# A minibinder against a bacterial four helix bundle protein

The starting design was a 91-residue helical minibinder that lay against its target, a bacterial four helix bundle protein, through its second and third helices.

Target: MDFRDLDVWNLSMDLVEDVYKVTKALPKSEMFGLIDQMRRASISIPSNIAEGNGRQHSREYINFLYIALGSLLELITQTELARRLDYISSEQSLLITEKCTTINKMLRALIRAIKKDRVR

Starting design: DVLDELKEAFDEIKKSGDFDLEDLQALLKIVGKIFQQLLKLFRKMIANNDDDDKIEELYDKMLPFAKLWAEMNEYEDEQEAKQAAKAKKKQ

Co-folded model of the target and the binder:
């Protein structure tokens, strides 16, 4: 199965687009700080999903999905920091964090499915 | 444990209504620092191929922590707005 067929990969690509749009409003002084960190965390999610999907061994796939989960938590935290600093609105913050919640559920389900196939 | 203690502290602040905004801000800073340390541990456990159950247990504890931190930030922002409004009325 190609990773482009995975709903979680496609939603995580949509998340990257949202993060890039939202971070355009942050001050240029954050270009190498919060802007860079948020964008890297967001890109890491679909990147690790795709890389894990390409691995032959389930252990490697699961580990890449765990890395994606960690990047998801990092993005949630950075988004709340941006909101607290008044760089983004509560609505913009909610847009990002709601997608993160959905992706979290999808990644956890995918990990469970991989573990089941491994036992077969 | 730490999450439960932080929830209790936040609940007491909301109930009391008699709190210093700087104390709430200090609590938020502590919560943020703890989250960063937990994230570092999570990544280290993955790199070390630690037991999946332990990795997922830590993750499960971190997600509600991020949610609590977000809730505390909303409350703090509301209280800052209230203080600013009171200051304008006294002018």
């Amino acid at each position: 199965m190609d990773f482009r067929d995975l709903d979680v990969w496609n939603l995580s690509m949509d998340l990257v687009e949202d993060v890039y749009k939202v971070t355009k409003a942050l001050p240029k002084s954050e270009m190498f700080g919060l802007i860079d960190q948020m964008r890297r965390a967001s890109i890491s999610i679909p990147s690790n999903i795709a890389e894990g999907n390409g691995r032959q061994h389930s252990r490697e796939y699961i580990n890449f999905l765990y890395i994606a989960l960690g990047s998801l938590l990092e993005l949630i935290t950075q988004t709340e920091l941006a909101r607290r600093l008044d760089y983004i609105s509560s609505e913009q913050s909610l847009l990002i964090t709601e997608k993160c919640t959905t992706i979290n559920k999808m990644l956890r389900a995918l990990i469970r499915a991989i573990k089941k196939d491994r036992v077969r | 444990d730490v999450l439960d203690e932080l929830k209790e502290a936040f609940d007491e602040i909301k109930k009391s209504g008699d709190f210093d905004l700087e104390d709430l801000q200090a609590l938020l800073k502590i919560v943020g620092k703890i989250f960063q340390q937990l994230l570092k541990l999570f990544r280290k456990m993955i790199a070390n191929n630690d037991d999946d159950d332990k990795i997922e247990e830590l993750y499960d504890k971190m997600l509600p922590f991020a949610k609590l931190w977000a809730e505390m930030n909303e409350y703090e922002d509301e209280q800052e707005a209230k203080q600013a409004a009171k200051a304008k009325k006294k002018q």

Binder Phe42, Ile46 and Ile55 gathered around target Tyr66, while binder Phe35, Tyr59, Met62 and Leu63 covered target Leu73. Binder Asp52, Glu56 and Asp60 formed salt bridges with target Arg59, Lys115 and Arg108, respectively. All structures and binding effects described here were computed, not measured. Each variant was built on, and compared with, the working design, the best one so far.

## Ala70 to Ile

Mutating binder Ala70 to Ile improved the modelled interface, and the variant became the working design. Both side chains rested against target Glu80, and the larger one may have filled the space better. Elsewhere, binder Glu56 and Glu76 gained salt bridges to target Arg108 and Arg84, while binder Leu63 left target Leu73.

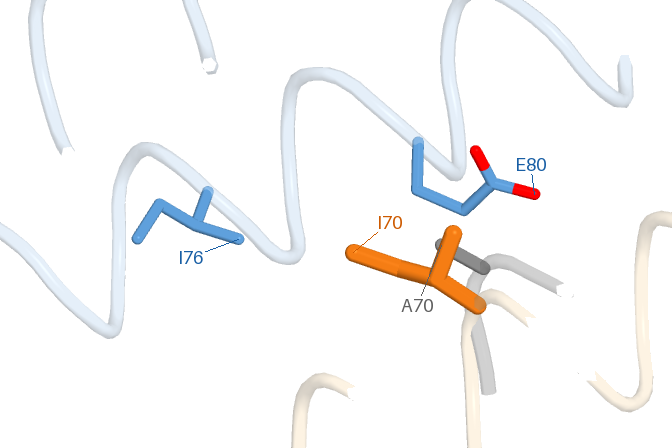
Ala70 to Ile beside target Ile76 and Glu80, with the old side chain gray, the new one orange and target residues blue. Here and below, any dashes link polar atoms that lie close in one sampled model; some don't hold up in repeat predictions, and the text doesn't count them.

## Leu28 to Pro, Phe42 to Trp, Asp50 to Gln and Glu74 to Met

Together these mutations gave a large predicted loss. Binder Trp42 added target Leu69 to its neighbors, and binder Met74 reached target Arg83 and Leu94, but position 50 lost its backbone hydrogen bond to target Arg59. Proline may also have strained helix 2, though no single cause was isolated.

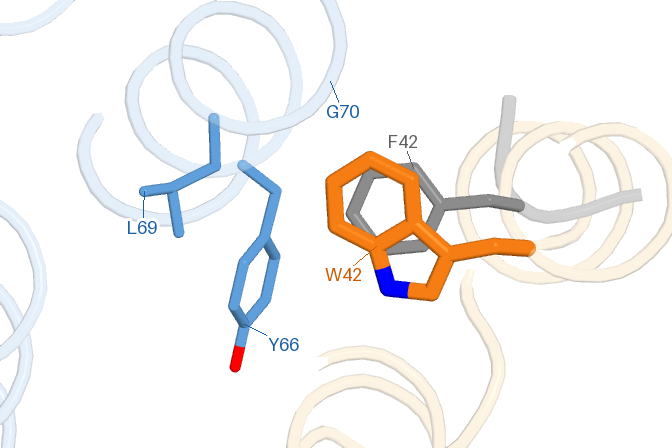
Phe42 to Trp with target Tyr66, Leu69 and Gly70.

## Glu76 to Arg

With binder Glu76 changed to Arg, the modelled interface deteriorated sharply. A salt bridge with target Arg84 gave way to two neighboring positive charges, and binder Asn73 also lost its hold on that arginine. Repulsion was the likely cause.

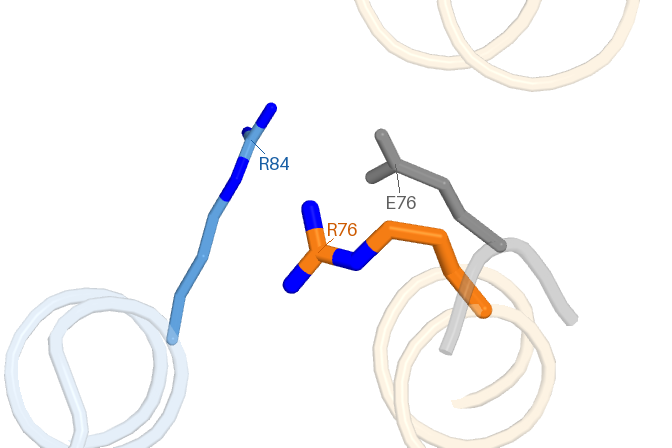
Glu76 to Arg with target Arg84.

## Asp77 to Tyr

The variant with binder Asp77 mutated to Tyr ranked lower. The aspartate had formed a salt bridge with target Arg83, whereas the neutral ring only grazed target Arg83 and Asp86, suggesting that charge mattered more than bulk here. The bridge from binder Glu56 to target Arg108 also disappeared.

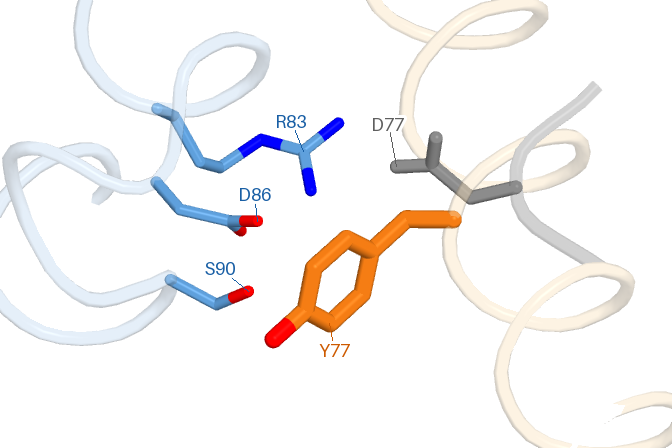
Asp77 to Tyr with target Arg83, Asp86 and Ser90.

## Ile46 to Val

Shortening binder Ile46 to Val was predicted to boost binding and was carried forward. Isoleucine had touched target Asn63, Tyr66 and Ile67, while valine kept only Tyr66. The smaller side chain may have let the helices settle: binder Leu63 regained target Leu73, binder Asn73 hydrogen-bonded to target Glu80, and binder Asp77 gained a bridge to target Arg84.

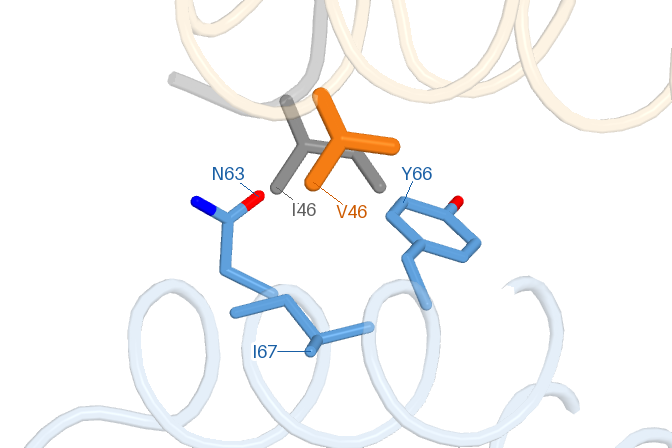
Ile46 to Val with target Asn63, Tyr66 and Ile67.

## Asp50 to Phe, Ile55 to Val, Tyr59 to Arg and Leu63 to Phe

This combination ranked far lower. The binder adopted a different pose, with Phe50 against target Leu85 and no lasting contact from binder positions 55, 59 or 63. Binder Tyr59 had spanned target Leu69, Leu73, Asn104 and Arg108, so its removal was a plausible but untested cause.

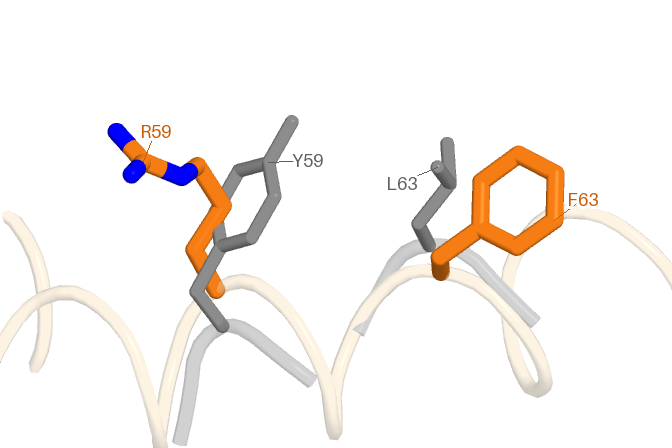
Tyr59 to Arg and Leu63 to Phe, with the old binder laid onto the new pose and no target residue close enough to draw.

## Tyr59 to Trp, Leu63 to Thr, Trp69 to Thr and Asp77 to Asn

These mutations were predicted to diminish binding greatly. The binder could not be placed reliably, so its new contacts were unknown. The original residues had supplied packing on target Leu73 and Thr77 and salt bridges to target Arg83 and Arg84, perhaps too much to disturb at once.

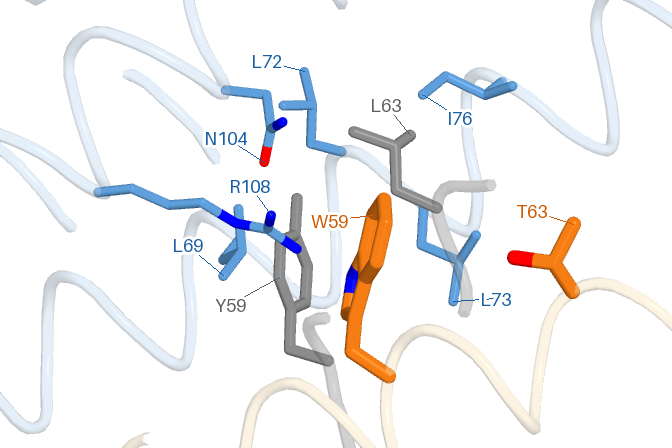
Tyr59 to Trp and Leu63 to Thr with target Leu69, Leu73, Asn104 and Arg108, among others.

## Gln25 to Ser

Changing binder Gln25 to Ser left the ranking essentially unchanged, and the mutation was not kept. Neither residue touched the target consistently. Binder Asn49, Asp50 and Asp52 lost their polar links to target Arg59, with no evident net cost.

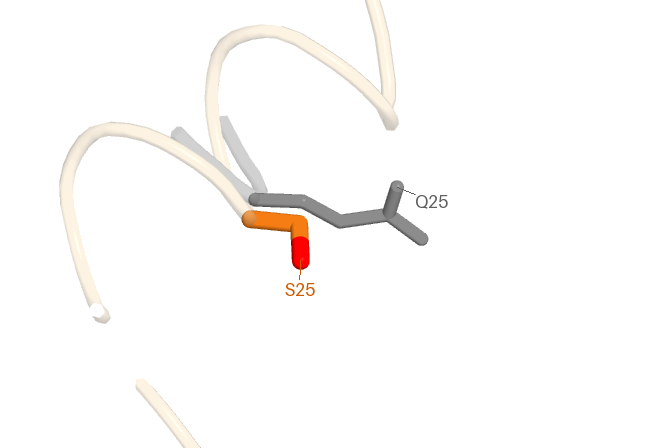
Gln25 to Ser, with no target residue near enough to draw.

## Leu39 to Phe, Lys67 to Arg, Glu74 to Asp and Glu76 to Leu

A large predicted loss followed these mutations. Binder Leu76 could not keep the salt bridge to target Arg84, and binder Phe39, Phe35 and Leu63 all lost contact with target Leu73. Binder Asp74 paired with target Arg83 but sat near the like charge of target Glu80, while binder Arg67 remained peripheral. Several changes may have shared the blame.

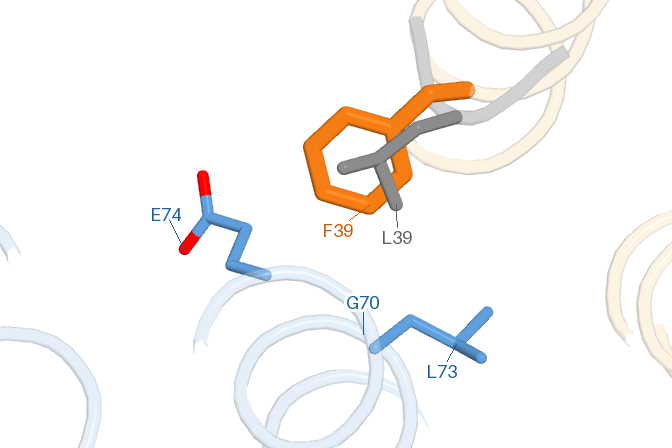
Leu39 to Phe with target Gly70, Leu73 and Glu74.

## Val46 to Lys

Replacing binder Val46 with Lys made the modelled interface deteriorate severely. Valine had rested on target Tyr66, and with lysine no dependable pose emerged. A long, charged side chain probably fitted poorly into this snug, largely nonpolar spot.

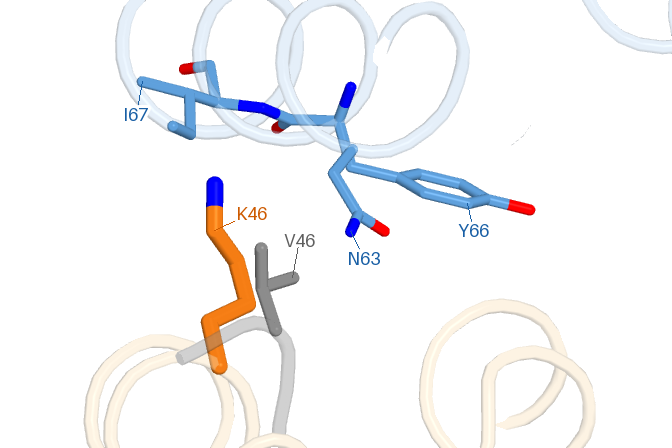
Val46 to Lys with target Asn63, Tyr66 and Ile67.

## Asp77 to Glu

Binder Asp77 to Glu brought no clear predicted gain or loss and was not adopted. Glutamate kept the bridge to target Arg83 but not that to Arg84. Compared with the tyrosine result, this suggested that negative charge counted for more than exact length.

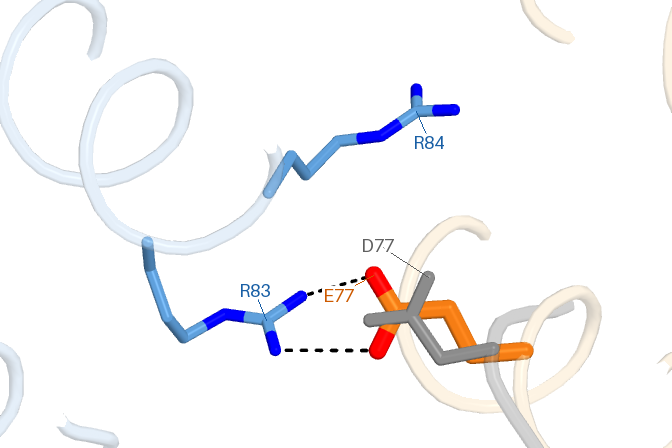
Asp77 to Glu with target Arg83 and Arg84.

## Asp52 to Ala

Trimming binder Asp52 to Ala was predicted to diminish binding. Alanine stayed against target Tyr66, adding a backbone hydrogen bond, but gave up the salt bridge to target Arg59 and the packing on target Lys115. A methyl group was probably too small to compensate.

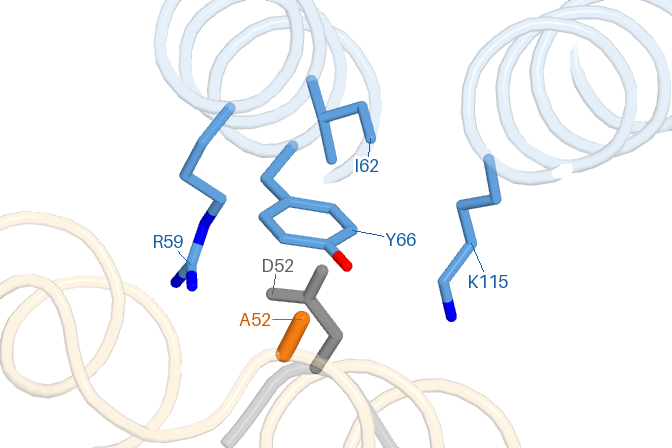
Asp52 to Ala with target Arg59, Ile62, Tyr66 and Lys115.

## Asp52 to Ile

The binder Asp52 to Ile variant ranked below the working design. Isoleucine lay against target Arg59, Ile62 and Lys115 but could form no salt bridge, and binder Glu56 lost its hydrogen bond and packing with target Tyr66. The new nonpolar contact apparently did not repay those losses.

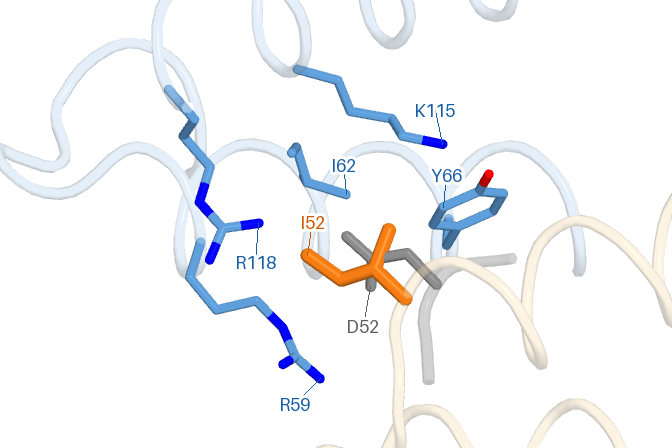
Asp52 to Ile with target Arg59, Ile62, Tyr66, Lys115 and Arg118.

## Leu39 to Phe, Val46 to Ala, Asp53 to Tyr and Ile70 to Met

With these mutations the ranking fell steeply. They altered residues that had touched target Gly70, Leu73, Tyr66 and Glu80, and the binder's position became too uncertain for contacts to explain the result.

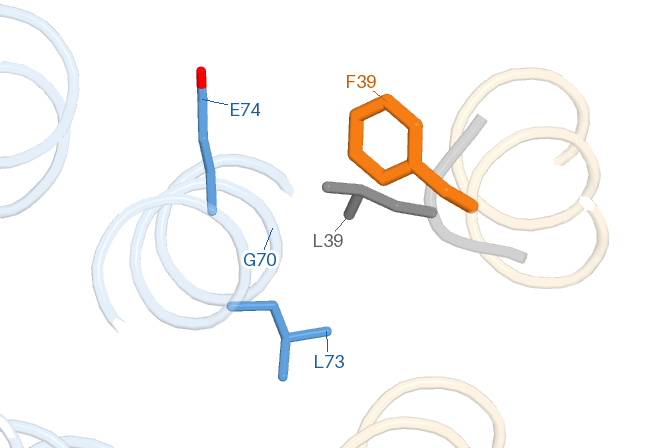
Leu39 to Phe with target Gly70, Leu73 and Glu74, the variant laid onto the earlier design's pose.

## Lys15 to Ala, Gly32 to Ile, Gln36 to Tyr and Asp52 to Leu

This set gave a predicted gain and became the working design. Binder positions 32 and 36 had made no stable contact, but Ile32 now packed against target Thr77 and Tyr36 hydrogen-bonded to it. Binder Leu52 traded the salt bridge for packing on target Arg59 and Ile62, while binder Ala15 stayed outside the interface. Since the single mutations at position 52 had ranked lower, the contacts with Thr77 were a plausible source of the gain, although no variant isolated them.

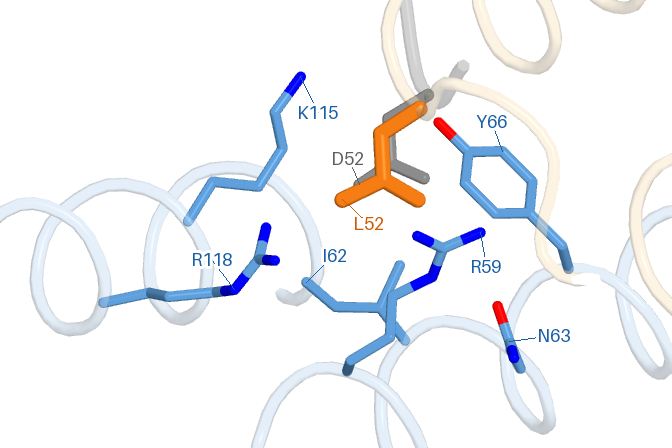
Asp52 to Leu with target Arg59, Ile62, Tyr66 and Lys115, among others.

## Leu39 to Phe

On its own, binder Leu39 to Phe produced a predicted loss. The ring kept target Gly70 and added target Glu74, but binder Ile32 and Tyr36 lost target Thr77, and binder Phe42 lost target Gly70. The extra bulk may have propped helix 2 away from the target.

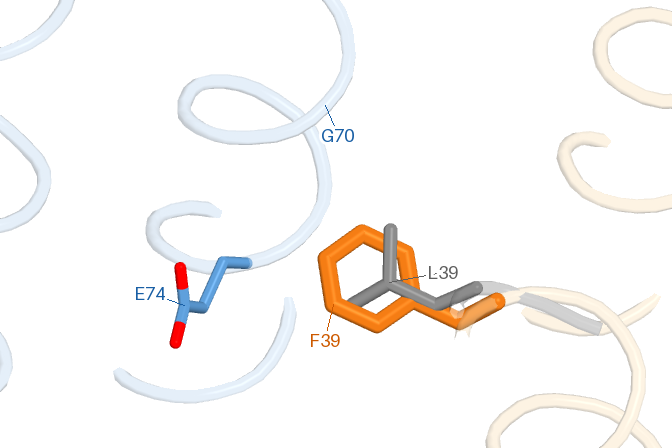
Leu39 to Phe with target Gly70 and Glu74.

## The final design

The best design carried Lys15 to Ala, Gly32 to Ile, Gln36 to Tyr, Ile46 to Val, Asp52 to Leu and Ala70 to Ile. It ranked far higher than the start, with a confidently predicted interface.

Final design: DVLDELKEAFDEIKASGDFDLEDLQALLKIVIKIFYQLLKLFRKMVANNDDLDKIEELYDKMLPFAKLWIEMNEYEDEQEAKQAAKAKKKQ

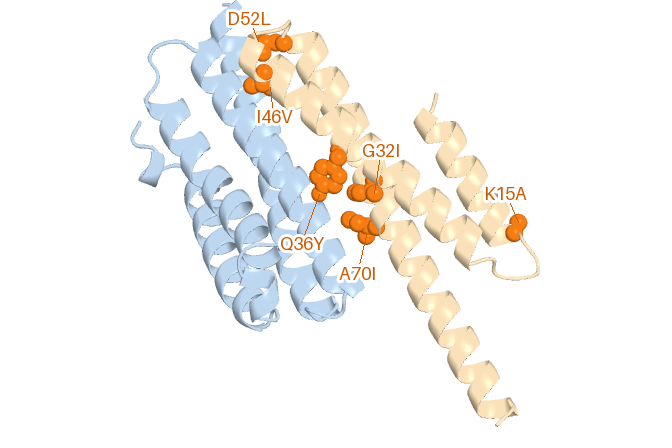
The final complex, with the target pale blue, the binder pale orange and side chains that differ from the start as orange spheres.

## What this target wants from a binder

The predictions favored a closely fitted nonpolar center. Binder Phe42, Val46 and Ile55 surrounded target Tyr66, and binder Phe35, Tyr59 and Met62 covered target Leu73, though most of these were never tested singly. Size mattered: Val beat Ile at binder position 46, Leu beat Phe at 39, and Ile beat Ala at 70. Binder Ile32 and Tyr36, as part of a favored combination, extended the interface over target Thr77.

At the edges, the predictions favored acidic binder residues: Glu76 facing target Arg84, and Asp or Glu at 77 facing target Arg83. Binder Asp53, Glu56 and Asp60 likewise met target Lys115 and Arg108. They disfavored positive charge at binder positions 46 and 76, aromatic bulk at 39 and 77, and swapping binder Asp52 for Ala or Ile alone.